User: What surface does this minibinder cover?

Reply: A largely hydrophobic patch of strands and nearby residues on an Algoriphagus protein, the ferredoxin subunit of a nitrite reductase or ring-hydroxylating dioxygenase. All structures and binding outcomes here are computed, not measured.

User: The target is: MKQFLFGNSPDSVNDLFPDRVIKRLLLDEEEIGVLRIGNTFFAFQSSCPHRGASLIQAHINGQGEIICPLHQYRFDLKTGQLKMGFCGDLKVFQTQLTEEGLLVFTQ

The starting binder is: QRYQAVELDEKAKAVVSLKDGKATLRLEDGTEETIDVPSDPDILPAAMFTGDTIILFFPVPKPDQ

This is the structural model for those sequences.
């Protein structure tokens, strides 16, 4: 399991990840998006599973779903489950906010 | 704390690779530059793209004792 650390305190993490703004990250060989909503963090693959459109500029709706801008496919941010469309689920990654920053796990 | 973030010069436009203790950057003139990036068995380096600049994140090596 690979680990990545961002920030050095919860306050610095909030500065790195503004509320409801998807940040584009490169973790090892994988490009991902990370999104903060309040005190909750979501990490997901940066490309839509359908046709590879970037999700970095995607809309997040009131049901906690990310919406691909190309064909409006919807995925649950917590689980990655496809909610609307016809493709595979969105790959999501575990996050953990700690007193030393935000941990993101891949593998 | 064993973490450091370094904001790169605006001339760095992309990260070509970030592994094996090195970051390979693509500059605005199309050339590549490689810099050393510390690594730790548990915490790997990463990059964040802010639109205008790139921030590298990596562990700070322990002081030699």

Each step changes the working design, the best binder so far. Binder L44 touches target K2 and F4 and forms a backbone hydrogen bond with Q3. What happens to binding with L44F?

Reply: It likely stays put. Phenylalanine keeps the same contacts, so leucine remains.

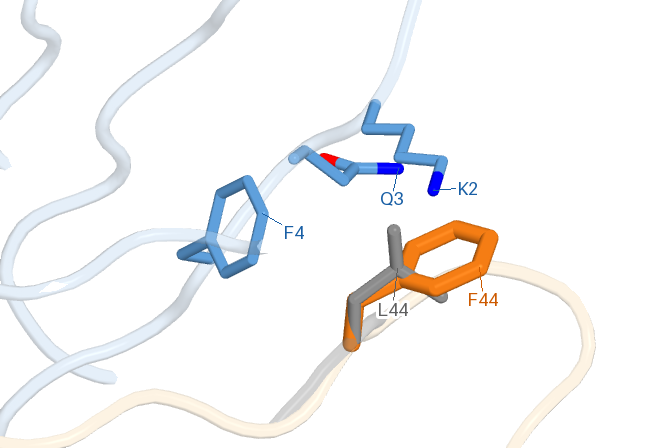
L44F beside target K2, Q3 and F4, with the old side chain gray, the new orange and the target blue. The close-ups each come from a single predicted structure, whose polar contacts are dashed; the text goes by what most predictions agree on, which may be fewer bonds.

User: Suppose I combine Q1M, L18I and F49M. Q1 touches target N8, L18 grazes L26 and D28, and F49 contacts R24 and L26. An upgrade?

Reply: No, a large predicted downgrade. No reliable bound arrangement emerges, and no single change can be blamed.

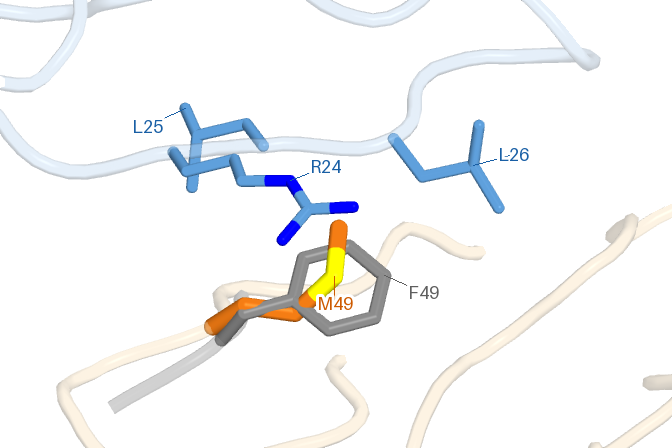
F49M near target R24, L25 and L26.

User: F57 rests against target F6 and L16. What is expected of F57K?

Reply: Binding is likely severely impaired, with no dependable docking. Lysine probably puts a charge where these oily neighbors need a nonpolar partner.

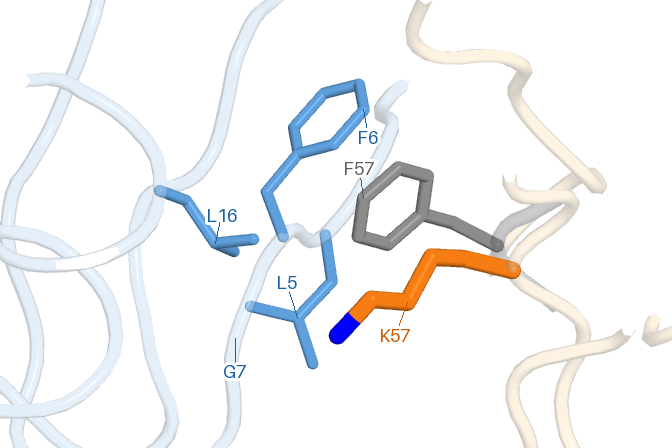
F57K near target F6 and L16.

User: I43 touches target Q3 and L5. What would you anticipate from I43F?

Reply: Essentially no predicted change. The ring also reaches target L103, and binder R2 picks up target L5 and N8, but more contacts bring no apparent benefit.

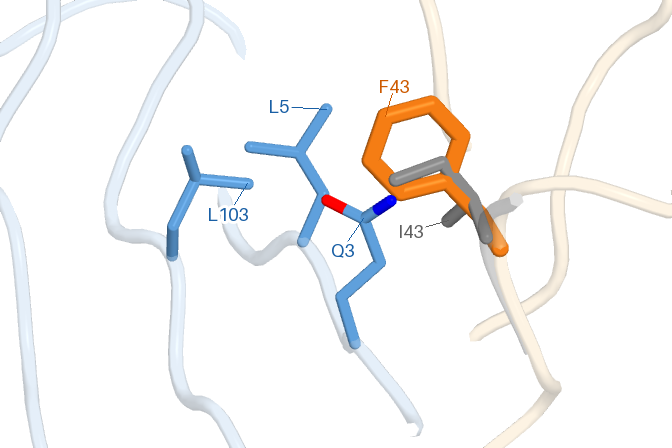
I43F near target Q3, L5 and L103.

User: How would affinity compare with I43L at that same spot?

Reply: It is modelled as comparable. Leucine keeps target Q3 and L5 and adds F4. This loop position seems to accept various hydrophobic shapes; isoleucine stays.

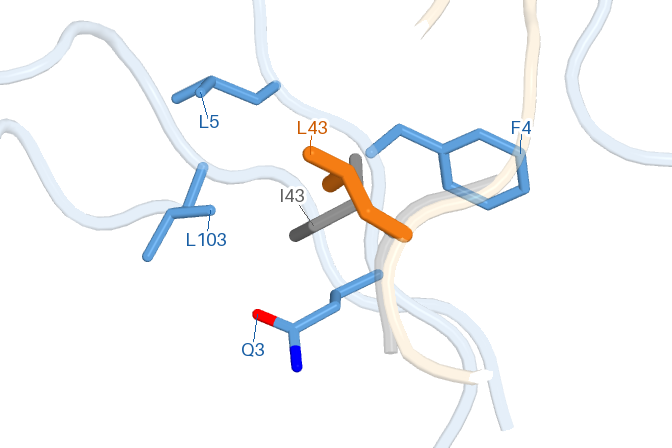
I43L near target Q3, F4 and L5.

User: Should I prioritize E10Y, L44D and F49P? E10 has no steady partner, while L44 and F49 bond to the backbone at target Q3 and R24.

Reply: No, predicted binding falls steeply, and the binder finds no convincing placement. Proline cannot donate a backbone hydrogen bond and aspartate suits target F4 poorly, so either could contribute.

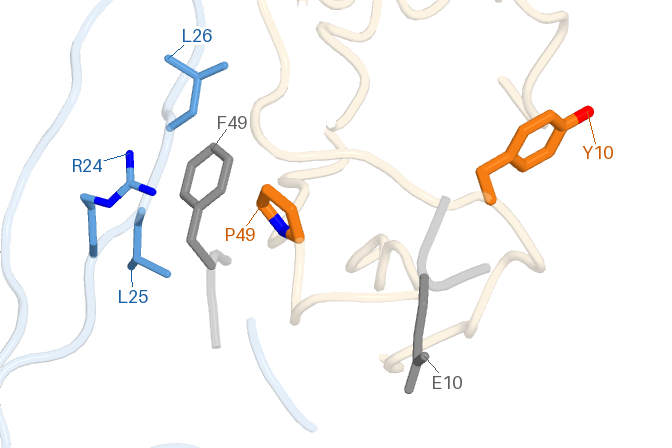
F49P and E10Y, with target R24, L25 and L26.

User: What happens with Q4E, F49Y and P59R? Q4 and P59 lack steady partners; F49 touches target R24 and L26.

Reply: Binding likely goes up, and this becomes the working design. Y49 keeps its backbone bond and packing with target R24, though not L26. R59 lies against target L5 and hydrogen-bonds to the G7 backbone, while E4 makes no lasting contact. Binder A46 gains target F4, and binder M48 gains L16. The added contacts may help, but credit belongs to the trio.

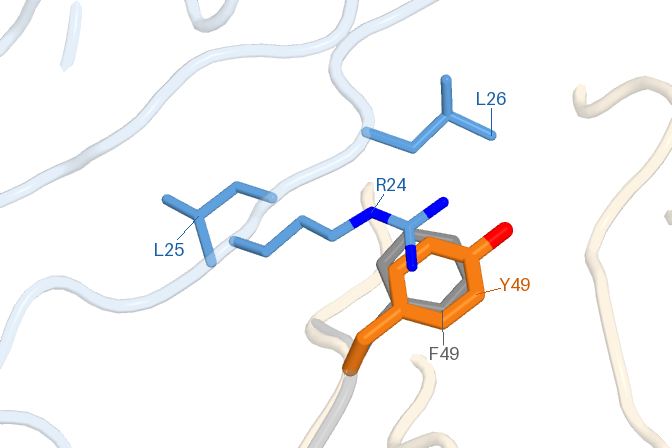
F49Y near target R24, L25 and L26.

User: Would L44V, F57Y and R59M be an upgrade? The old residues touch target K2, Q3 and F4; F6 and L16; and L5 and G7, respectively.

Reply: No, a large predicted downgrade. The binder shifts: V44 keeps only target F4, Y57 only F6, and M59 meets both. New bonds from the binder's N-terminus apparently fail to offset losses such as position 44's backbone bond.

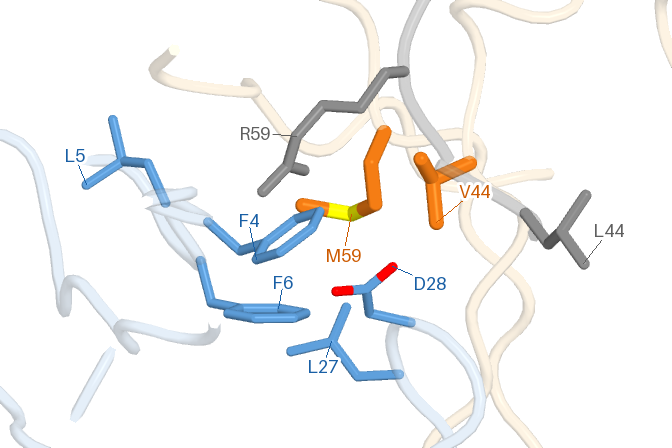
R59M and L44V near target F4, L5 and F6.

User: T50 has no steady target contact. What is expected of T50E?

Reply: Likely comparable binding. E50 forms a salt bridge with target K23, and binder R59 another with target E100, while binder M48 loses L16. Water may compete with these charge pairs, limiting their value. Threonine stays.

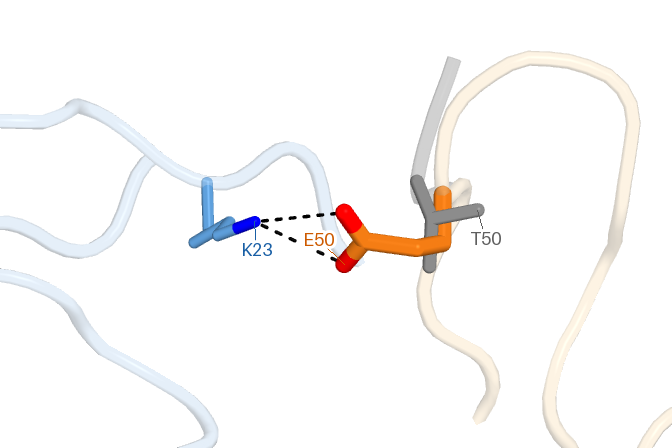
T50E near target K23.

User: L18 only brushes target L26 and D28. What do you anticipate from L18N?

Reply: A large predicted decline. Asparagine just grazes target D28, and binder D42 loses its hydrogen bond to target Q3. Such light contacts hardly explain the drop; perhaps this strand needs a nonpolar residue to hold its shape.

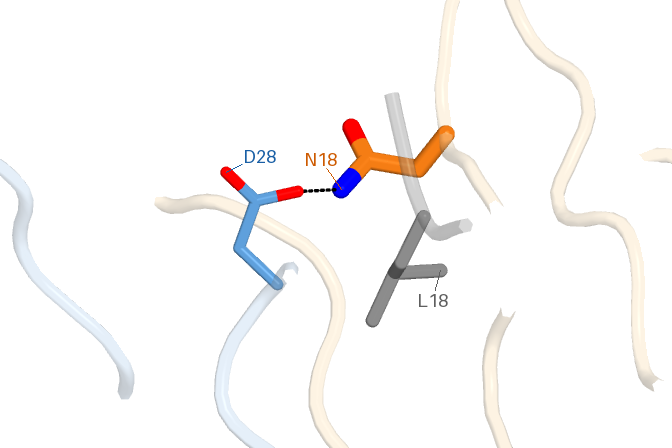
L18N near target D28.

User: A47 pairs its backbone with target L26. How would affinity compare with A47E?

Reply: It is predicted to be much lower, with no trustworthy complex. A longer, charged side chain may disrupt the close pairing of the strands.

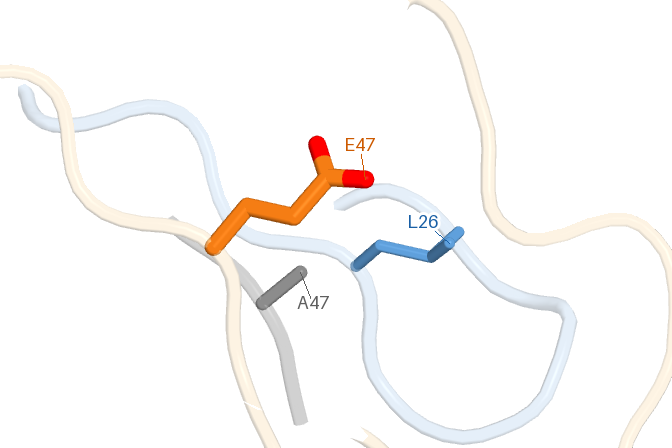
A47E near target L26.

User: Should I prioritize V15M, D42Q and I43S? V15 touches target L26, D42 bonds to Q3, and I43 contacts Q3 and L5.

Reply: No, expected binding drops sharply. The binder moves, and none of the new residues holds a steady contact. Losing several footholds together is the probable cause.

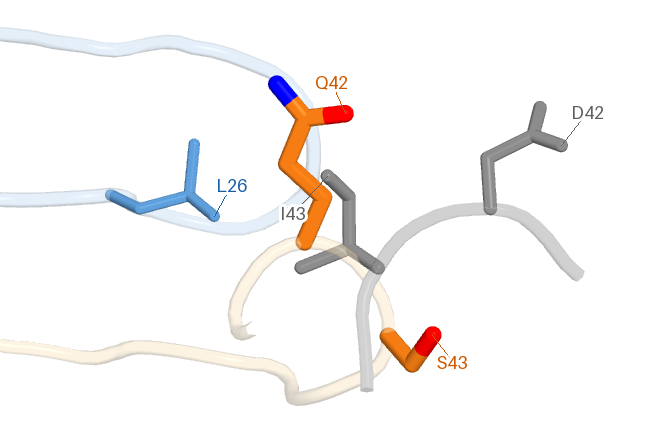
I43S and D42Q, with target L26.

User: What happens with I43L, L44F and F57V? The first two positions cover target K2 through L5, and F57 meets F6 and L16.

Reply: Binding likely goes far down. F44 keeps its contacts, but L43 retains only target Q3 and V57 only F6. The first two changes were individually tolerated earlier, which casts suspicion on the smaller valine without proving it responsible.

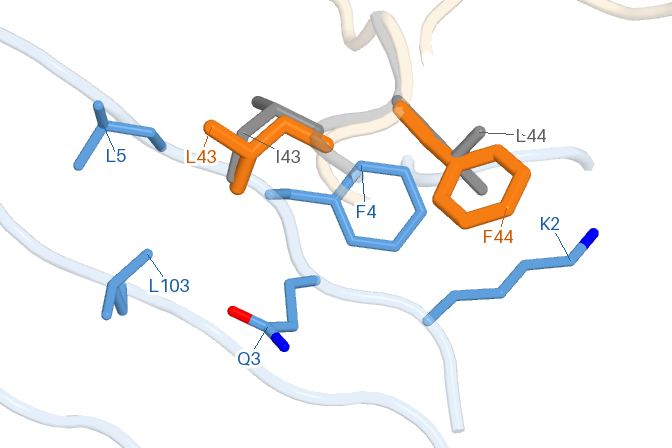
L44F and I43L near target K2, Q3, F4 and L5.

User: Y3 now touches target G7 and N8. Would Y3I be an upgrade?

Reply: No, the prediction is more of a wash. Isoleucine meets target L5 instead, while binder R59 loses it, perhaps an even trade. Tyrosine stays.

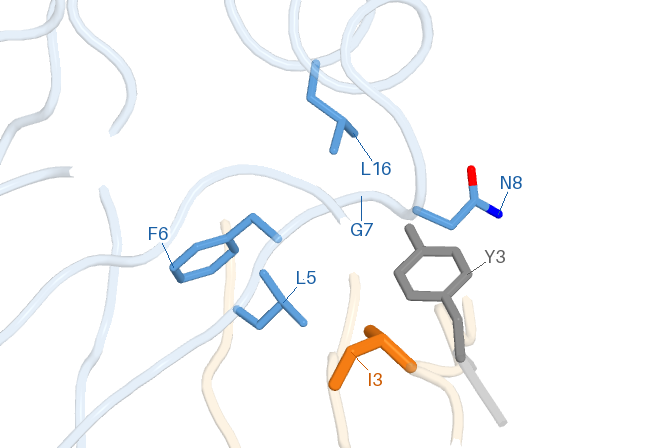
Y3I near target L5, G7 and N8.

User: What is expected of K19L, L44M and A46M? K19 forms a salt bridge with target E29, L44 covers K2 through F4, and A46 touches F4 and F6.

Reply: Binding is likely badly impaired, and placement becomes uncertain. Removing the charge pair or crowding position 46 could each be responsible.

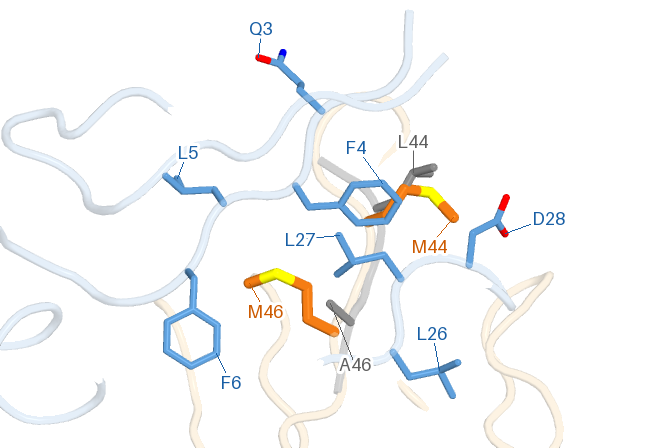
A46M and L44M near target Q3, F4 and F6.

User: What would you anticipate from L18V, M48Y and R59K? L18 skims target L26 and D28, M48 nestles among L16, F17, K23 and L25, and R59 meets L5 and G7.

Reply: A steep predicted decline, with no credible docking. A rigid tyrosine may not fit where flexible methionine does, though that change is not isolated.

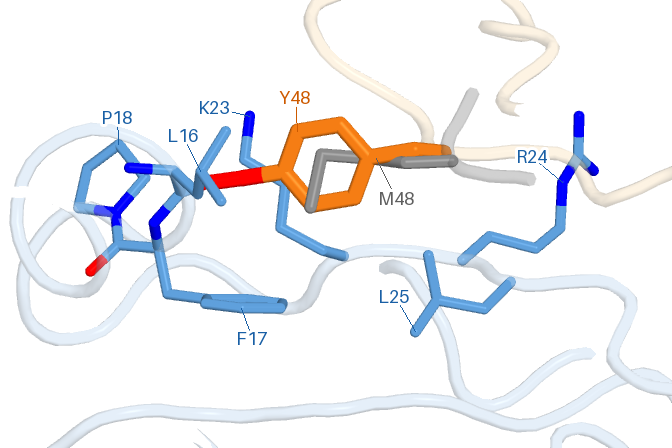
M48Y near target L16, F17, K23 and L25.

User: How would affinity compare with Y3D, L44F and F57K? The old residues touch target G7 and N8; K2 through F4; and F6 and L16.

Reply: It is modelled as far lower, without a settled arrangement. F57K did this alone earlier, so it may suffice here.

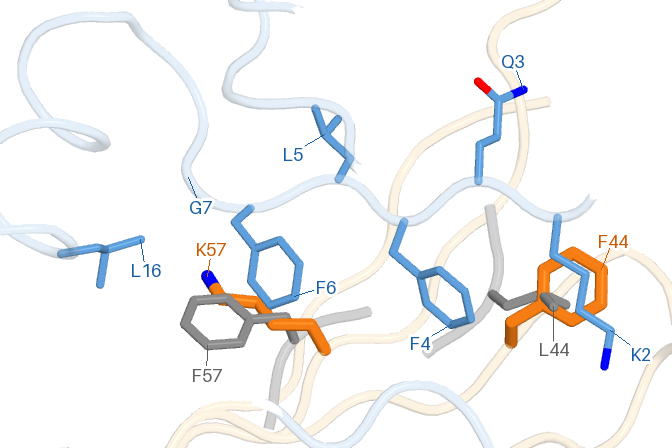
L44F and F57K near target F4, F6 and L16.

User: Should I prioritize A46I, A47F and M48G? A46 touches target F4 and F6, A47 pairs with L26, and M48 sits among L16, F17, K23 and L25.

Reply: No, predicted binding plunges, and no reliable complex forms. Enlarging both alanines while stripping away methionine's side chain plausibly spoils this strand's fit.

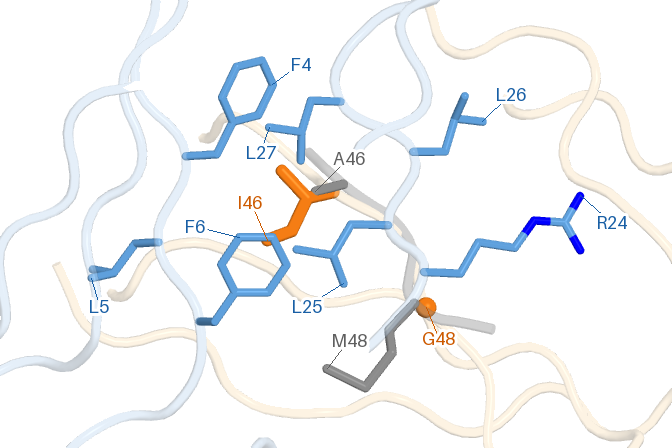
A46I and M48G near target F4, F6 and L25.

User: What happens with L18V alone, where leucine lightly touches target L26 and D28?

Reply: Binding likely goes up, and the change is kept. Valine still only grazes those residues, while target F4 trades binder A46 for I43. The contacts do not explain the gain; valine stays nonpolar and favors strands, so it may steady the binder. This also suggests the earlier drop with L18V came from M48Y, R59K or the combination.

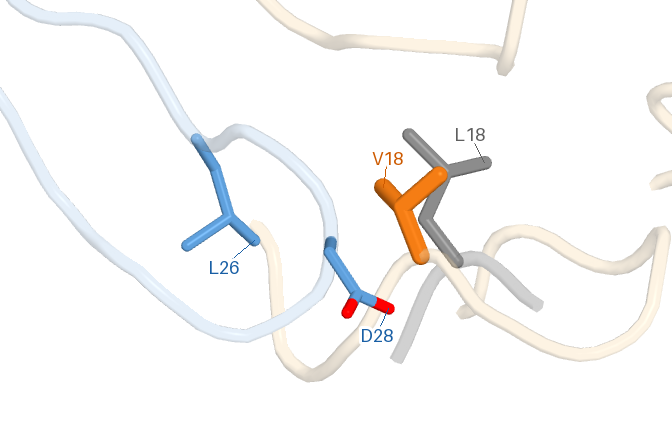
L18V near target L26 and D28.

User: Which design comes out best?

Reply: The one carrying Q4E, L18V, F49Y and P59R, predicted to bind far better than the start, with a confidently modelled interface: QRYEAVELDEKAKAVVSVKDGKATLRLEDGTEETIDVPSDPDILPAAMYTGDTIILFFRVPKPDQ

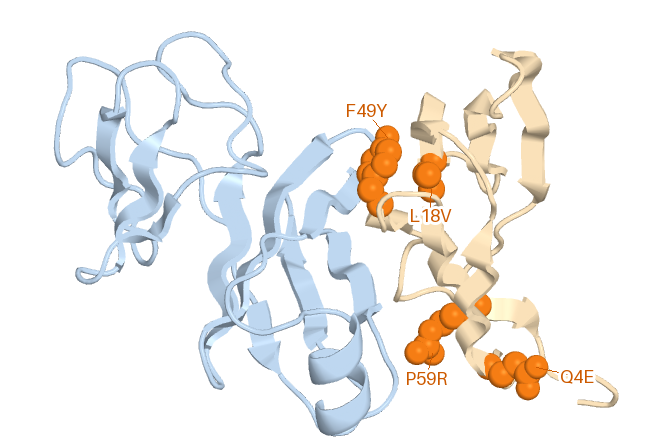
The final complex, with the target pale blue, the binder pale orange and side chains differing from the start as orange spheres.

User: What does this target want from a binder?

Reply: The predictions favor backbone pairing surrounded by hydrophobic packing. Binder L44, A47 and Y49 bond to the backbone of target Q3, L26 and R24. Binder F57 covers target F6 and L16, M48 fits against F17, K23 and L25, and V15 meets L26. Binder D42 bonds to target Q3, and K19 pairs with target E29.

They favor hydrophobic side chains at binder positions 43 and 44, with some freedom of shape, and valine at 18. Alanines at 46 and 47, methionine at 48 and an aromatic at 49 look worth keeping, though that evidence comes mostly from combined changes. R59 arrives with an improvement but is not among the final interface's steady contacts.

The clearest things to avoid are lysine at 57, glutamate at 47 and asparagine at 18. Simply adding contacts or salt bridges need not improve predicted binding.